# Designing a minibinder against a pYEATS domain

The target is a pYEATS domain-containing protein from Flavobacteriaceae.

Target sequence: MKATRFKINKGFENYNISQSYEYIGDDYWDWAVWIEAKKEDLEKIEFVTYNLHHTFINPVRVIKDRESKFKLETSGWGTFTIYAILTFTNNTIIQLEHELELEYPKKTLKSTKKK

Starting binder sequence: SEEELEARLKYLERLLARLIERYGDEKDEEYLEFLELIKEVAEENADDPELAVILISGLVKSYMVRKEKGGDEAGQQGEDADPPPRRPRPQ

Co-folded model of the target and the binder:
Amino acid sequence: MKATRFKINKGFENYNISQSYEYIGDDYWDWAVWIEAKKEDLEKIEFVTYNLHHTFINPVRVIKDRESKFKLETSGWGTFTIYAILTFTNNTIIQLEHELELEYPKKTLKSTKKK
Amino acid sequence: SEEELEARLKYLERLLARLIERYGDEKDEEYLEFLELIKEVAEENADDPELAVILISGLVKSYMVRKEKGGDEAGQQGEDADPPPRRPRPQ
């Protein structure tokens, strides 16, 4: 009997989702999310499954590249909550969530160029 | 919204059909234990059906990727070497 437990733990101290973005015009951004953790903790993850907004093509994305910290890069409009399922080499599962934040380059950005 | 939930449910239905077709085995204890996990997630999130469907979809996908040793469901990238596809706008 291989009684491997599948248990979801929400909010785990050693793992966070981080993001970056770049506004590319016309209400679109290039953006990315990844797993922020110590190297030894990243090594415990086999792959990450990201759940995106249902309007994305193939909104359930699996990332196996540990060297990028399981980075998902894509483009889009609007913000939503991203859910990540971390599948560990011992078959345990951790669920994280992250509220995607995308900001317009509105006005104060114009005043930083002097040279 | 009701449209978002319906879209997510249709996606989950496709994932479940694939799960059952490829890995359904009433004598496989791991598969049965996984089904119990899915039921528990649905019950824990009964007051938020969209979240429940999101979590279950991710769990089913993760289970199938793990079972496909060496292969992965993400291999359906097509022309992913080009710029990543943008999120389509609503009609």

All structures and outcomes here are model predictions, and none has been checked by experiment.

## Candidate 1

Problem: With the starting binder as the reference, what do Leu37Ile in helix 2 and Ile54Thr in helix 3 do?

Solution: Predicted binding is reduced, so the reference stands. Ile37 still meets target Phe6, and Thr54 still meets target Asn51 and Tyr83. The smaller, more polar threonine may cover that aromatic ring less well, though either substitution could be responsible.

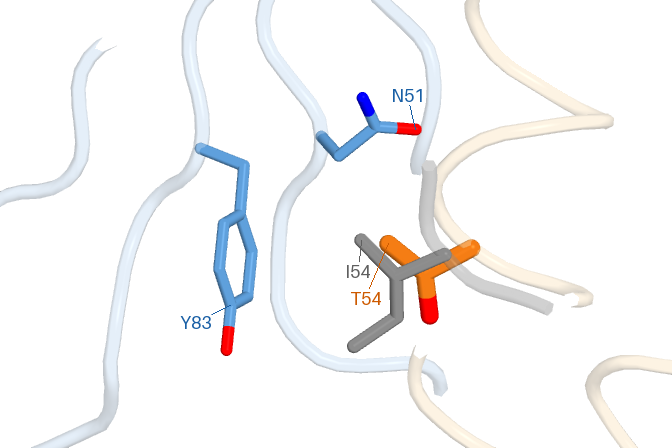
Ile54Thr beside target Asn51 and Tyr83, with the old side chain gray, the new one orange and target residues blue. Throughout, dashed lines are the polar contacts of just the one model drawn; the text counts only contacts that most of the models share.

## Candidate 2

Problem: How do Ala74Val and Pro90Phe, in the binder's C-terminal tail, compare with the reference?

Solution: Predicted binding is unchanged, and neither is kept. Position 74 has no lasting target contact either way. The binder repositions, and Phe90 lies against target Gly78, whereas proline lay against Trp77. New helix 2 contacts may offset lost tail hydrogen bonds.

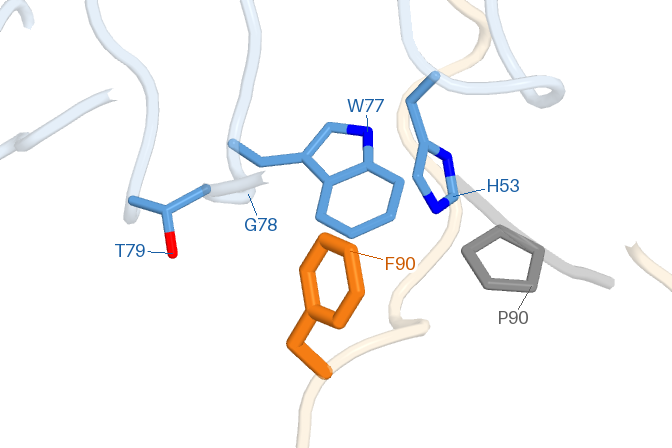
Pro90Phe near target Trp77 and Gly78, with the old binder overlaid on the new pose.

## Candidate 3

Problem: What follows from Leu37Phe in helix 2 and Pro85Gln in the tail?

Solution: Predicted affinity increases, and this becomes the reference. The larger Phe37 reaches target Lys7 and Ile8 as well as Phe6, while binder Glu33 gains a salt bridge to target Arg5.

Pro85 made a backbone hydrogen bond to target Thr74. Gln85 instead takes over the pocket that held binder Arg87, lying against target Phe56 and Trp77 and hydrogen bonding to Thr55 and the backbones of Trp77 and Gly78. Its amide can both donate and accept hydrogen bonds, which plausibly suits this site, but either substitution may supply the gain.

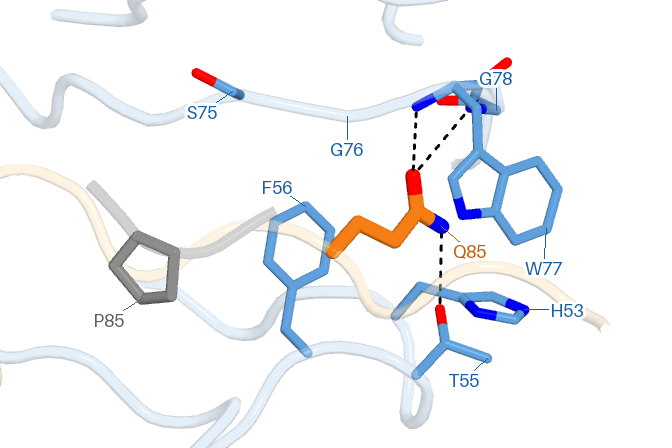
Pro85Gln among target Thr55, Phe56, Trp77 and Gly78, with the old binder overlaid.

## Candidate 4

Problem: What happens with Phe37Met in helix 2, plus Arg87Ile and Pro88Tyr in the tail?

Solution: The candidate falls far behind in the prediction. Met37 leaves target Phe6, Lys7 and Ile8 and only grazes Ile93, and the Glu33 salt bridge disappears. Ile87 stays against target Tyr28 but loses arginine's hydrogen bond to the Asp26 backbone. Tyr88, like proline, touches target Trp77. Weakened helix 2 packing is a likely contributor.

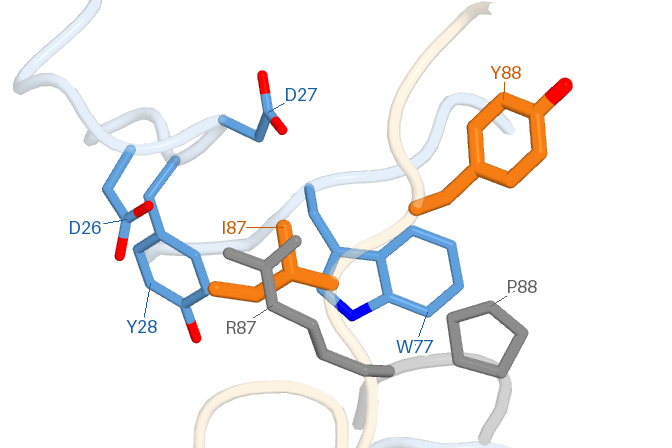
Arg87Ile and Pro88Tyr near target Asp26, Tyr28 and Trp77, with the old binder overlaid.

## Candidate 5

Problem: How does the binder respond to Ser57Asp in helix 3 and Glu79Asn in the tail?

Solution: Predicted affinity decreases sharply. Ser57 only skimmed target Asn51 and Val60, whereas Asp57 presses against Val60, and helix 1 loses contacts with target Leu52 and His54. Asn79 gives up only faint contacts with target Asn58 and Arg61. A charge against nonpolar valine may be the larger cost.

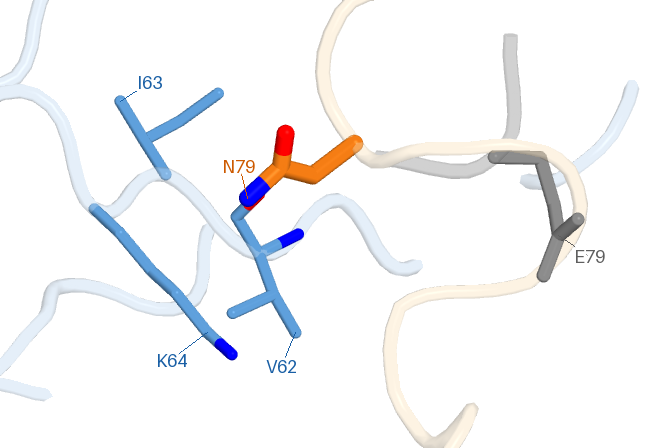
Glu79Asn near target Val62, Ile63 and Lys64, with the old binder overlaid.

## Candidate 6

Problem: What is the effect of adding tail charges through Ala81Asp and Pro88Asp?

Solution: The calculation shows no clear preference, so the reference stays. The binder shifts, and position 88 loses its contact with target Trp77, which seems dispensable. Neither Ala81 nor Asp81 engages the target consistently.

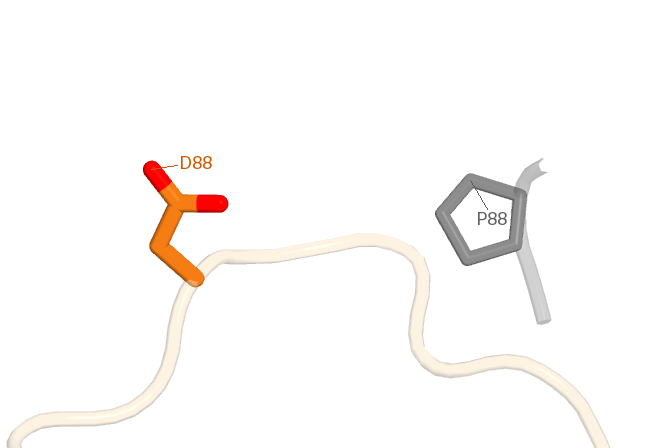
Pro88Asp with the old binder overlaid and no target residue close enough to draw.

## Candidate 7

Problem: Where does Phe34Leu in helix 2, with Pro83Arg and Gln85Ala in the tail, rank?

Solution: It ranks far lower. Leu34 loses phenylalanine's contact with target Phe6, and helix 2 lets go of target Arg5. Ala85 cannot make glutamine's side-chain hydrogen bonds. As the binder moves, position 83 leaves target Arg61 and Thr74, and its arginine enters the pocket, bonding to target His53 and Thr55. Refilling the pocket apparently cannot offset the combined losses.

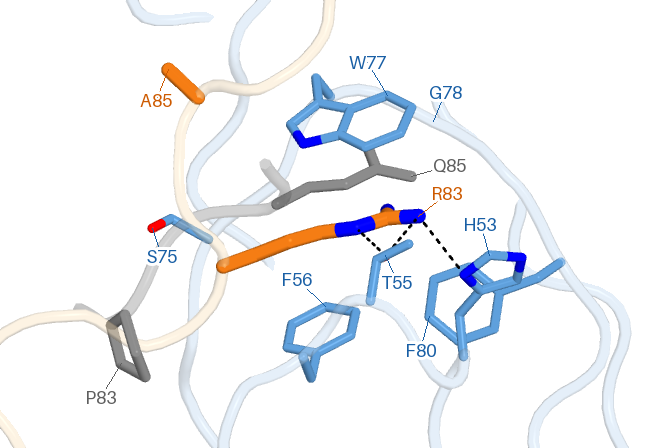
Pro83Arg and Gln85Ala near target His53, Thr55, Phe56 and Trp77, with the old binder overlaid.

## Candidate 8

Problem: What do Phe37Trp in helix 2 and Ile54Val in helix 3 do?

Solution: The pair is disfavored by the calculation. Trp37 meets target Arg5 and Ile93 in place of Phe6, Lys7 and Ile8, and binder Glu30 and Glu33 lose contacts. The shorter Val54 retains target Asn51 and Tyr83. Tryptophan may be too bulky for phenylalanine's site, although valine could also contribute.

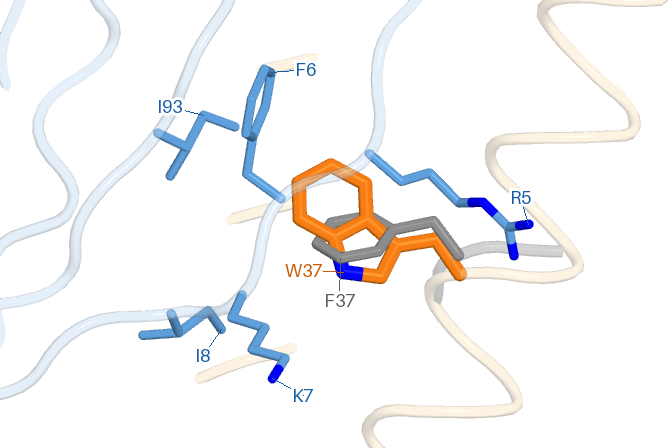
Phe37Trp beside target Arg5, Phe6, Lys7, Ile8 and Ile93.

## Candidate 9

Problem: How do Val65Ile in helix 3 and Ala81His in the tail fare?

Solution: They come out behind in the prediction. Ile65 touches target Phe47 and Val62 just as valine did, and position 81 still has no stable partner. The contacts do not explain the decline.

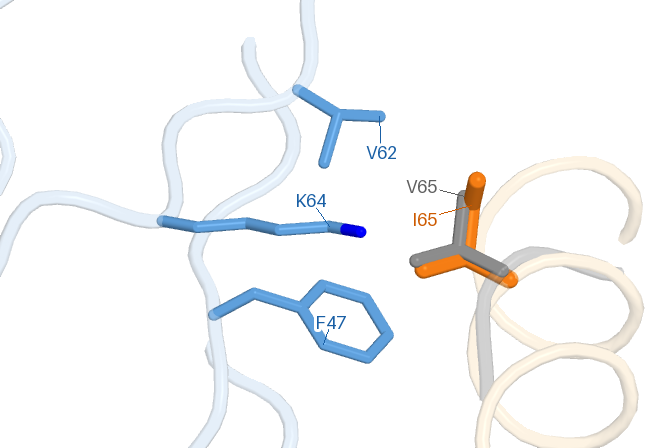
Val65Ile beside target Phe47, Val62 and Lys64.

## Candidate 10

Problem: What comes of Glu4Asp in helix 1 and Glu79Gln in the tail?

Solution: Predicted affinity holds level, and neither is adopted. The shorter Asp4 stays against target His54 and hydrogen bonds to it rather than His53, so either acid seems to suit this histidine pair. Gln79 sheds only marginal contacts.

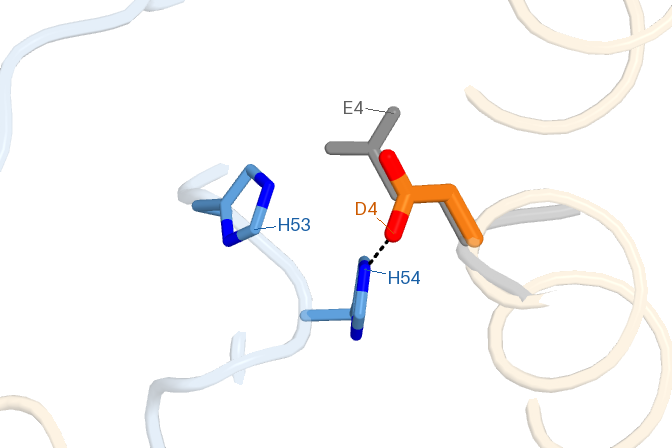
Glu4Asp beside target His53 and His54.

## Candidate 11

Problem: What results from Tyr11Lys in helix 1, Leu55Ala in helix 3 and Gln85His in the tail?

Solution: Predicted binding is greatly reduced. Tyr11 covered target Asn58, Pro59 and Val60; lysine keeps only Pro59, while bonding to the target backbone at His54 and Phe56. Ala55 retains little of leucine's contact with target Gln95. His85 loses the pocket's hydrogen bonds, perhaps because its ring cannot mimic glutamine's flexible reach. With three sites disturbed, no single cause stands out.

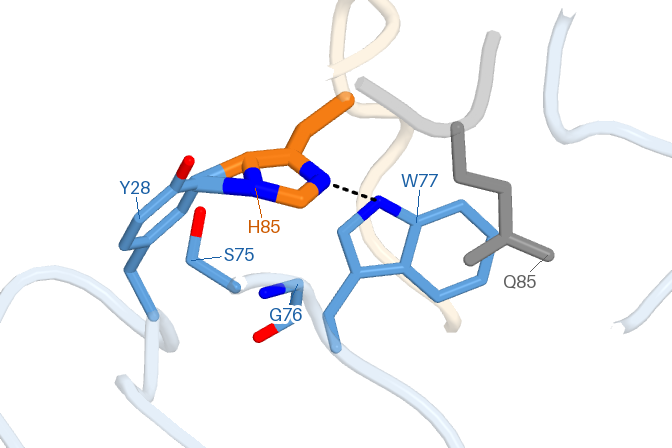
Gln85His near target Tyr28, Ser75 and Trp77, with the old binder overlaid.

## Candidate 12

Problem: What do the tail substitutions Pro84Leu, Arg86Glu and Arg87Glu do?

Solution: Predicted affinity decreases. Glu86 loses arginine's contact with target Ile57 and its backbone bonds to Thr55 and Trp77. Position 87 moves from target Asp26 and Tyr28 to Trp77, while position 84 remains peripheral. Reversing two charges near target Asp26 and Asp27 may unsettle the tail.

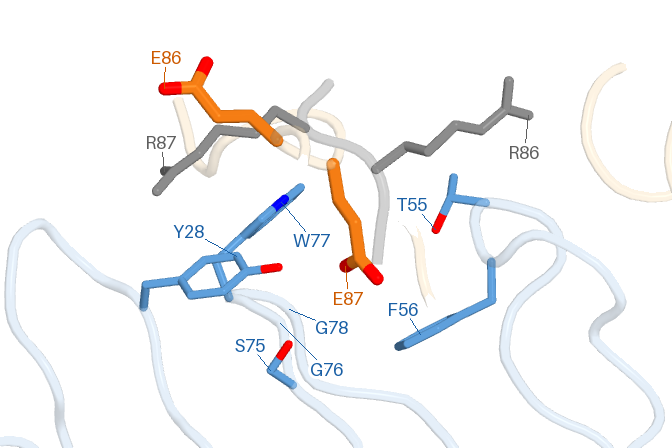
Arg86Glu and Arg87Glu near target Tyr28, Thr55 and Trp77.

## Candidate 13

Problem: How does Gly58Met in helix 3 combine with Glu79Gln and Asp82Gln in the tail?

Solution: Predicted binding is improved, making this the reference. Glycine, lacking a side chain, hardly reached the target's sheet. Met58 spreads across target Thr49, Asn51, Tyr83, Ala84 and Ile85, probably filling a gap, and methionine is also the better helix former.

Asp82 only brushed target Glu73 and Thr74. With the binder repositioned, Gln82 takes the pocket from Gln85, bonding to target Thr55 and the backbones of Trp77 and Gly78. Gln79 has no persistent partner and was part of the neutral candidate 10, so the gain probably comes from Met58, Gln82 or both.

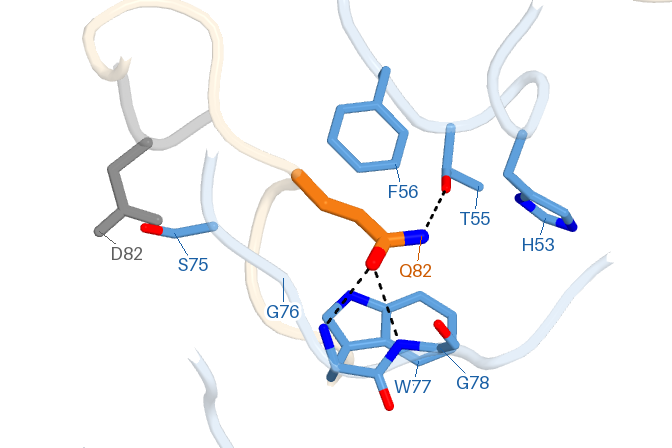
Asp82Gln among target Thr55, Phe56, Trp77 and Gly78, with the old binder overlaid.

## Candidate 14

Problem: What happens with Ser62Trp in helix 3, plus Pro83Val and Gln91Met in the tail?

Solution: The candidate ranks lower. Trp62 keeps target Phe47, adds Phe6, Ile85 and Ile93, and trades serine's hydrogen bond to Thr49 for one to Thr87. However, binder Leu59 loses target Ile85 and binder Arg66 loses target Glu46 and Phe47, which suggests crowding. Val83 adds a backbone bond to target Thr55, while Met91 loses glutamine's contact with target Tyr104.

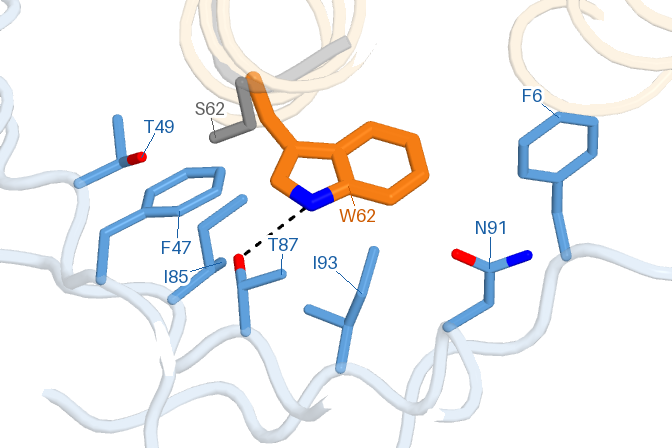
Ser62Trp among target Phe6, Phe47, Thr49, Ile85, Thr87 and Ile93.

## Candidate 15

Problem: What is the effect of Asn45Tyr in helix 2 and Arg87Pro in the tail?

Solution: Predicted binding is essentially unchanged, and the reference remains. Both positions previously lacked stable partners. Tyr45 now hydrogen bonds to target Lys10, and the Pro87 backbone to target Trp77. But the binder shifts and Gln82 loses its bonds to target Tyr28 and Thr55, possibly cancelling those gains.

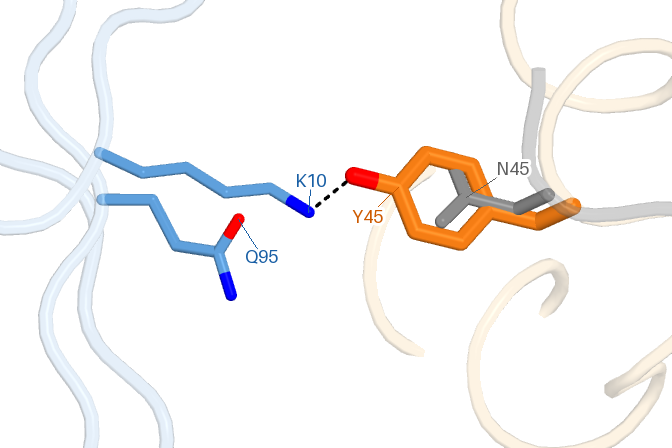
Asn45Tyr beside target Lys10 and Gln95.

## Candidate 16

Problem: Do Ala81Gln and Pro83Ala, flanking binder Gln82, matter?

Solution: They come out level in the prediction and are not kept. Gln81 swaps alanine's contact with target Ser75 for several glancing ones. Position 83 makes a backbone bond to target Thr55 instead of Trp77. Reliance on backbone bonding may explain why either side chain serves there.

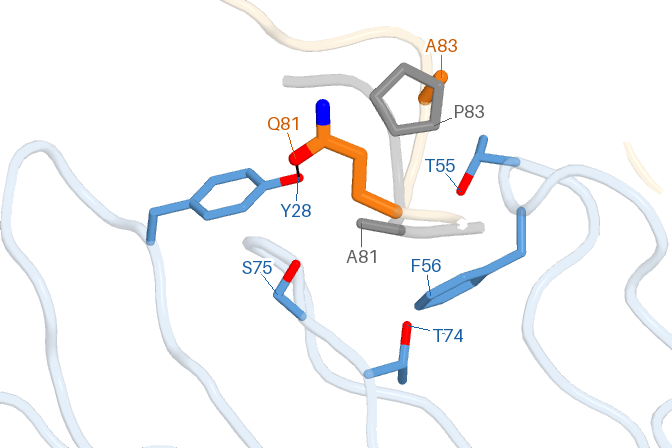
Ala81Gln and Pro83Ala near target Tyr28, Thr55, Phe56 and Ser75.

## Candidate 17

Problem: How does Ser62Asp in helix 3 fare alongside Pro83Ala and Pro88Ala in the tail?

Solution: It ranks about equal, leaving the reference in place. Asp62 stays against target Phe47, adds Ile85 and hydrogen bonds to Thr87 instead of Thr49, while binder Arg66 loses its salt bridge to target Glu46. The nearby hydroxyls may accommodate either small polar residue. Ala83 adds a backbone bond to target Thr55, and Ala88 drops a faint contact with target Asp27.

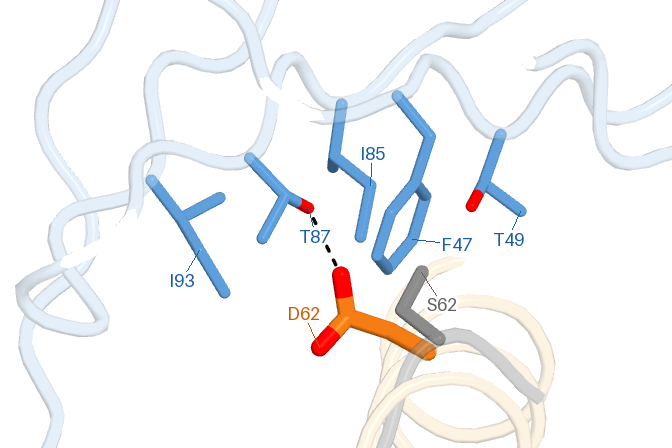
Ser62Asp among target Phe47, Thr49, Ile85 and Thr87.

## Candidate 18

Problem: What follows from Glu33Arg in helix 2 and Leu55Met in helix 3?

Solution: Predicted affinity is about the same, and neither is retained. Arg33 keeps target Ala3 and Phe6 but loses Thr4 and the salt bridge to Arg5, suggesting that this charge pair adds little. Met55, similar in bulk to leucine, still meets target Gln95.

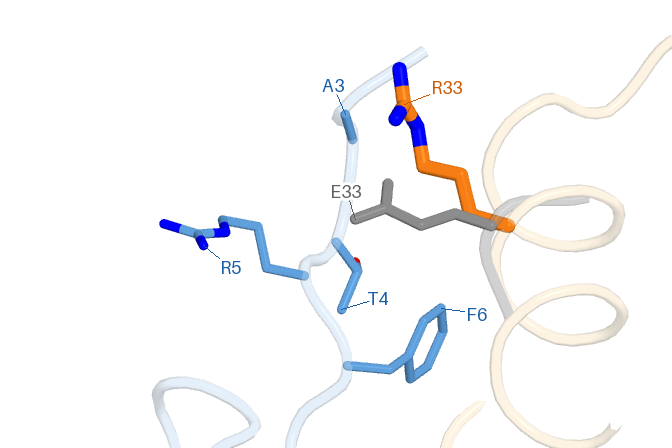
Glu33Arg beside target Ala3, Thr4, Arg5 and Phe6.

## What the predictions favor

Candidate 13 is the best design overall. It carries Leu37Phe, Gly58Met, Glu79Gln, Asp82Gln and Pro85Gln, ranks far higher than the start, and has a confidently predicted interface.

Final binder sequence: SEEELEARLKYLERLLARLIERYGDEKDEEYLEFLEFIKEVAEENADDPELAVILISMLVKSYMVRKEKGGDEAGQQGQDAQPPQRRPRPQ

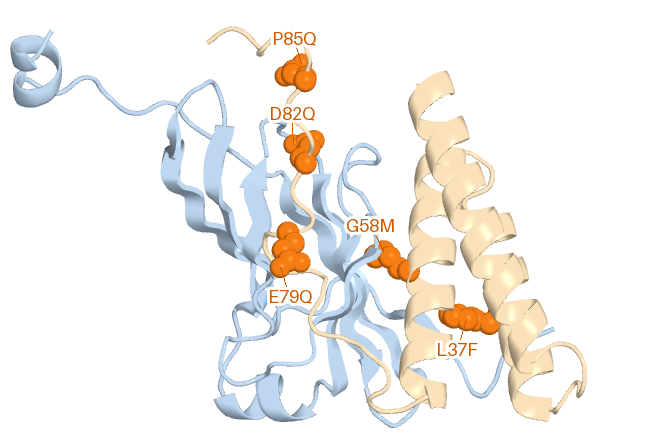
The final complex, with the target pale blue, the binder pale orange and side chains that differ from the start as orange spheres.

The predictions favor close, largely nonpolar packing on the target's strands, though no substitution was tried alone. In the binder, that means Phe34 and Phe37 at target Phe6, Ile54 and Met58 around target Tyr83, a leucine-sized residue at 55, Tyr11 over target Pro59 and Val60, and Val65 against target Phe47. Small polar residues suit binder position 62, and either acid suits position 4. The tail is favored with a glutamine, finally Gln82, in the pocket formed by target Thr55, Phe56 and Trp77, while binder positions 83 and 88 appear more tolerant.

Disfavored combinations include those with tryptophan at binder position 37 or 62, a smaller residue at 54, aspartate at 57, glutamates at 86 and 87, or alanine or histidine replacing the pocket glutamine. Extra contacts seem to bring little predicted benefit when they displace existing ones.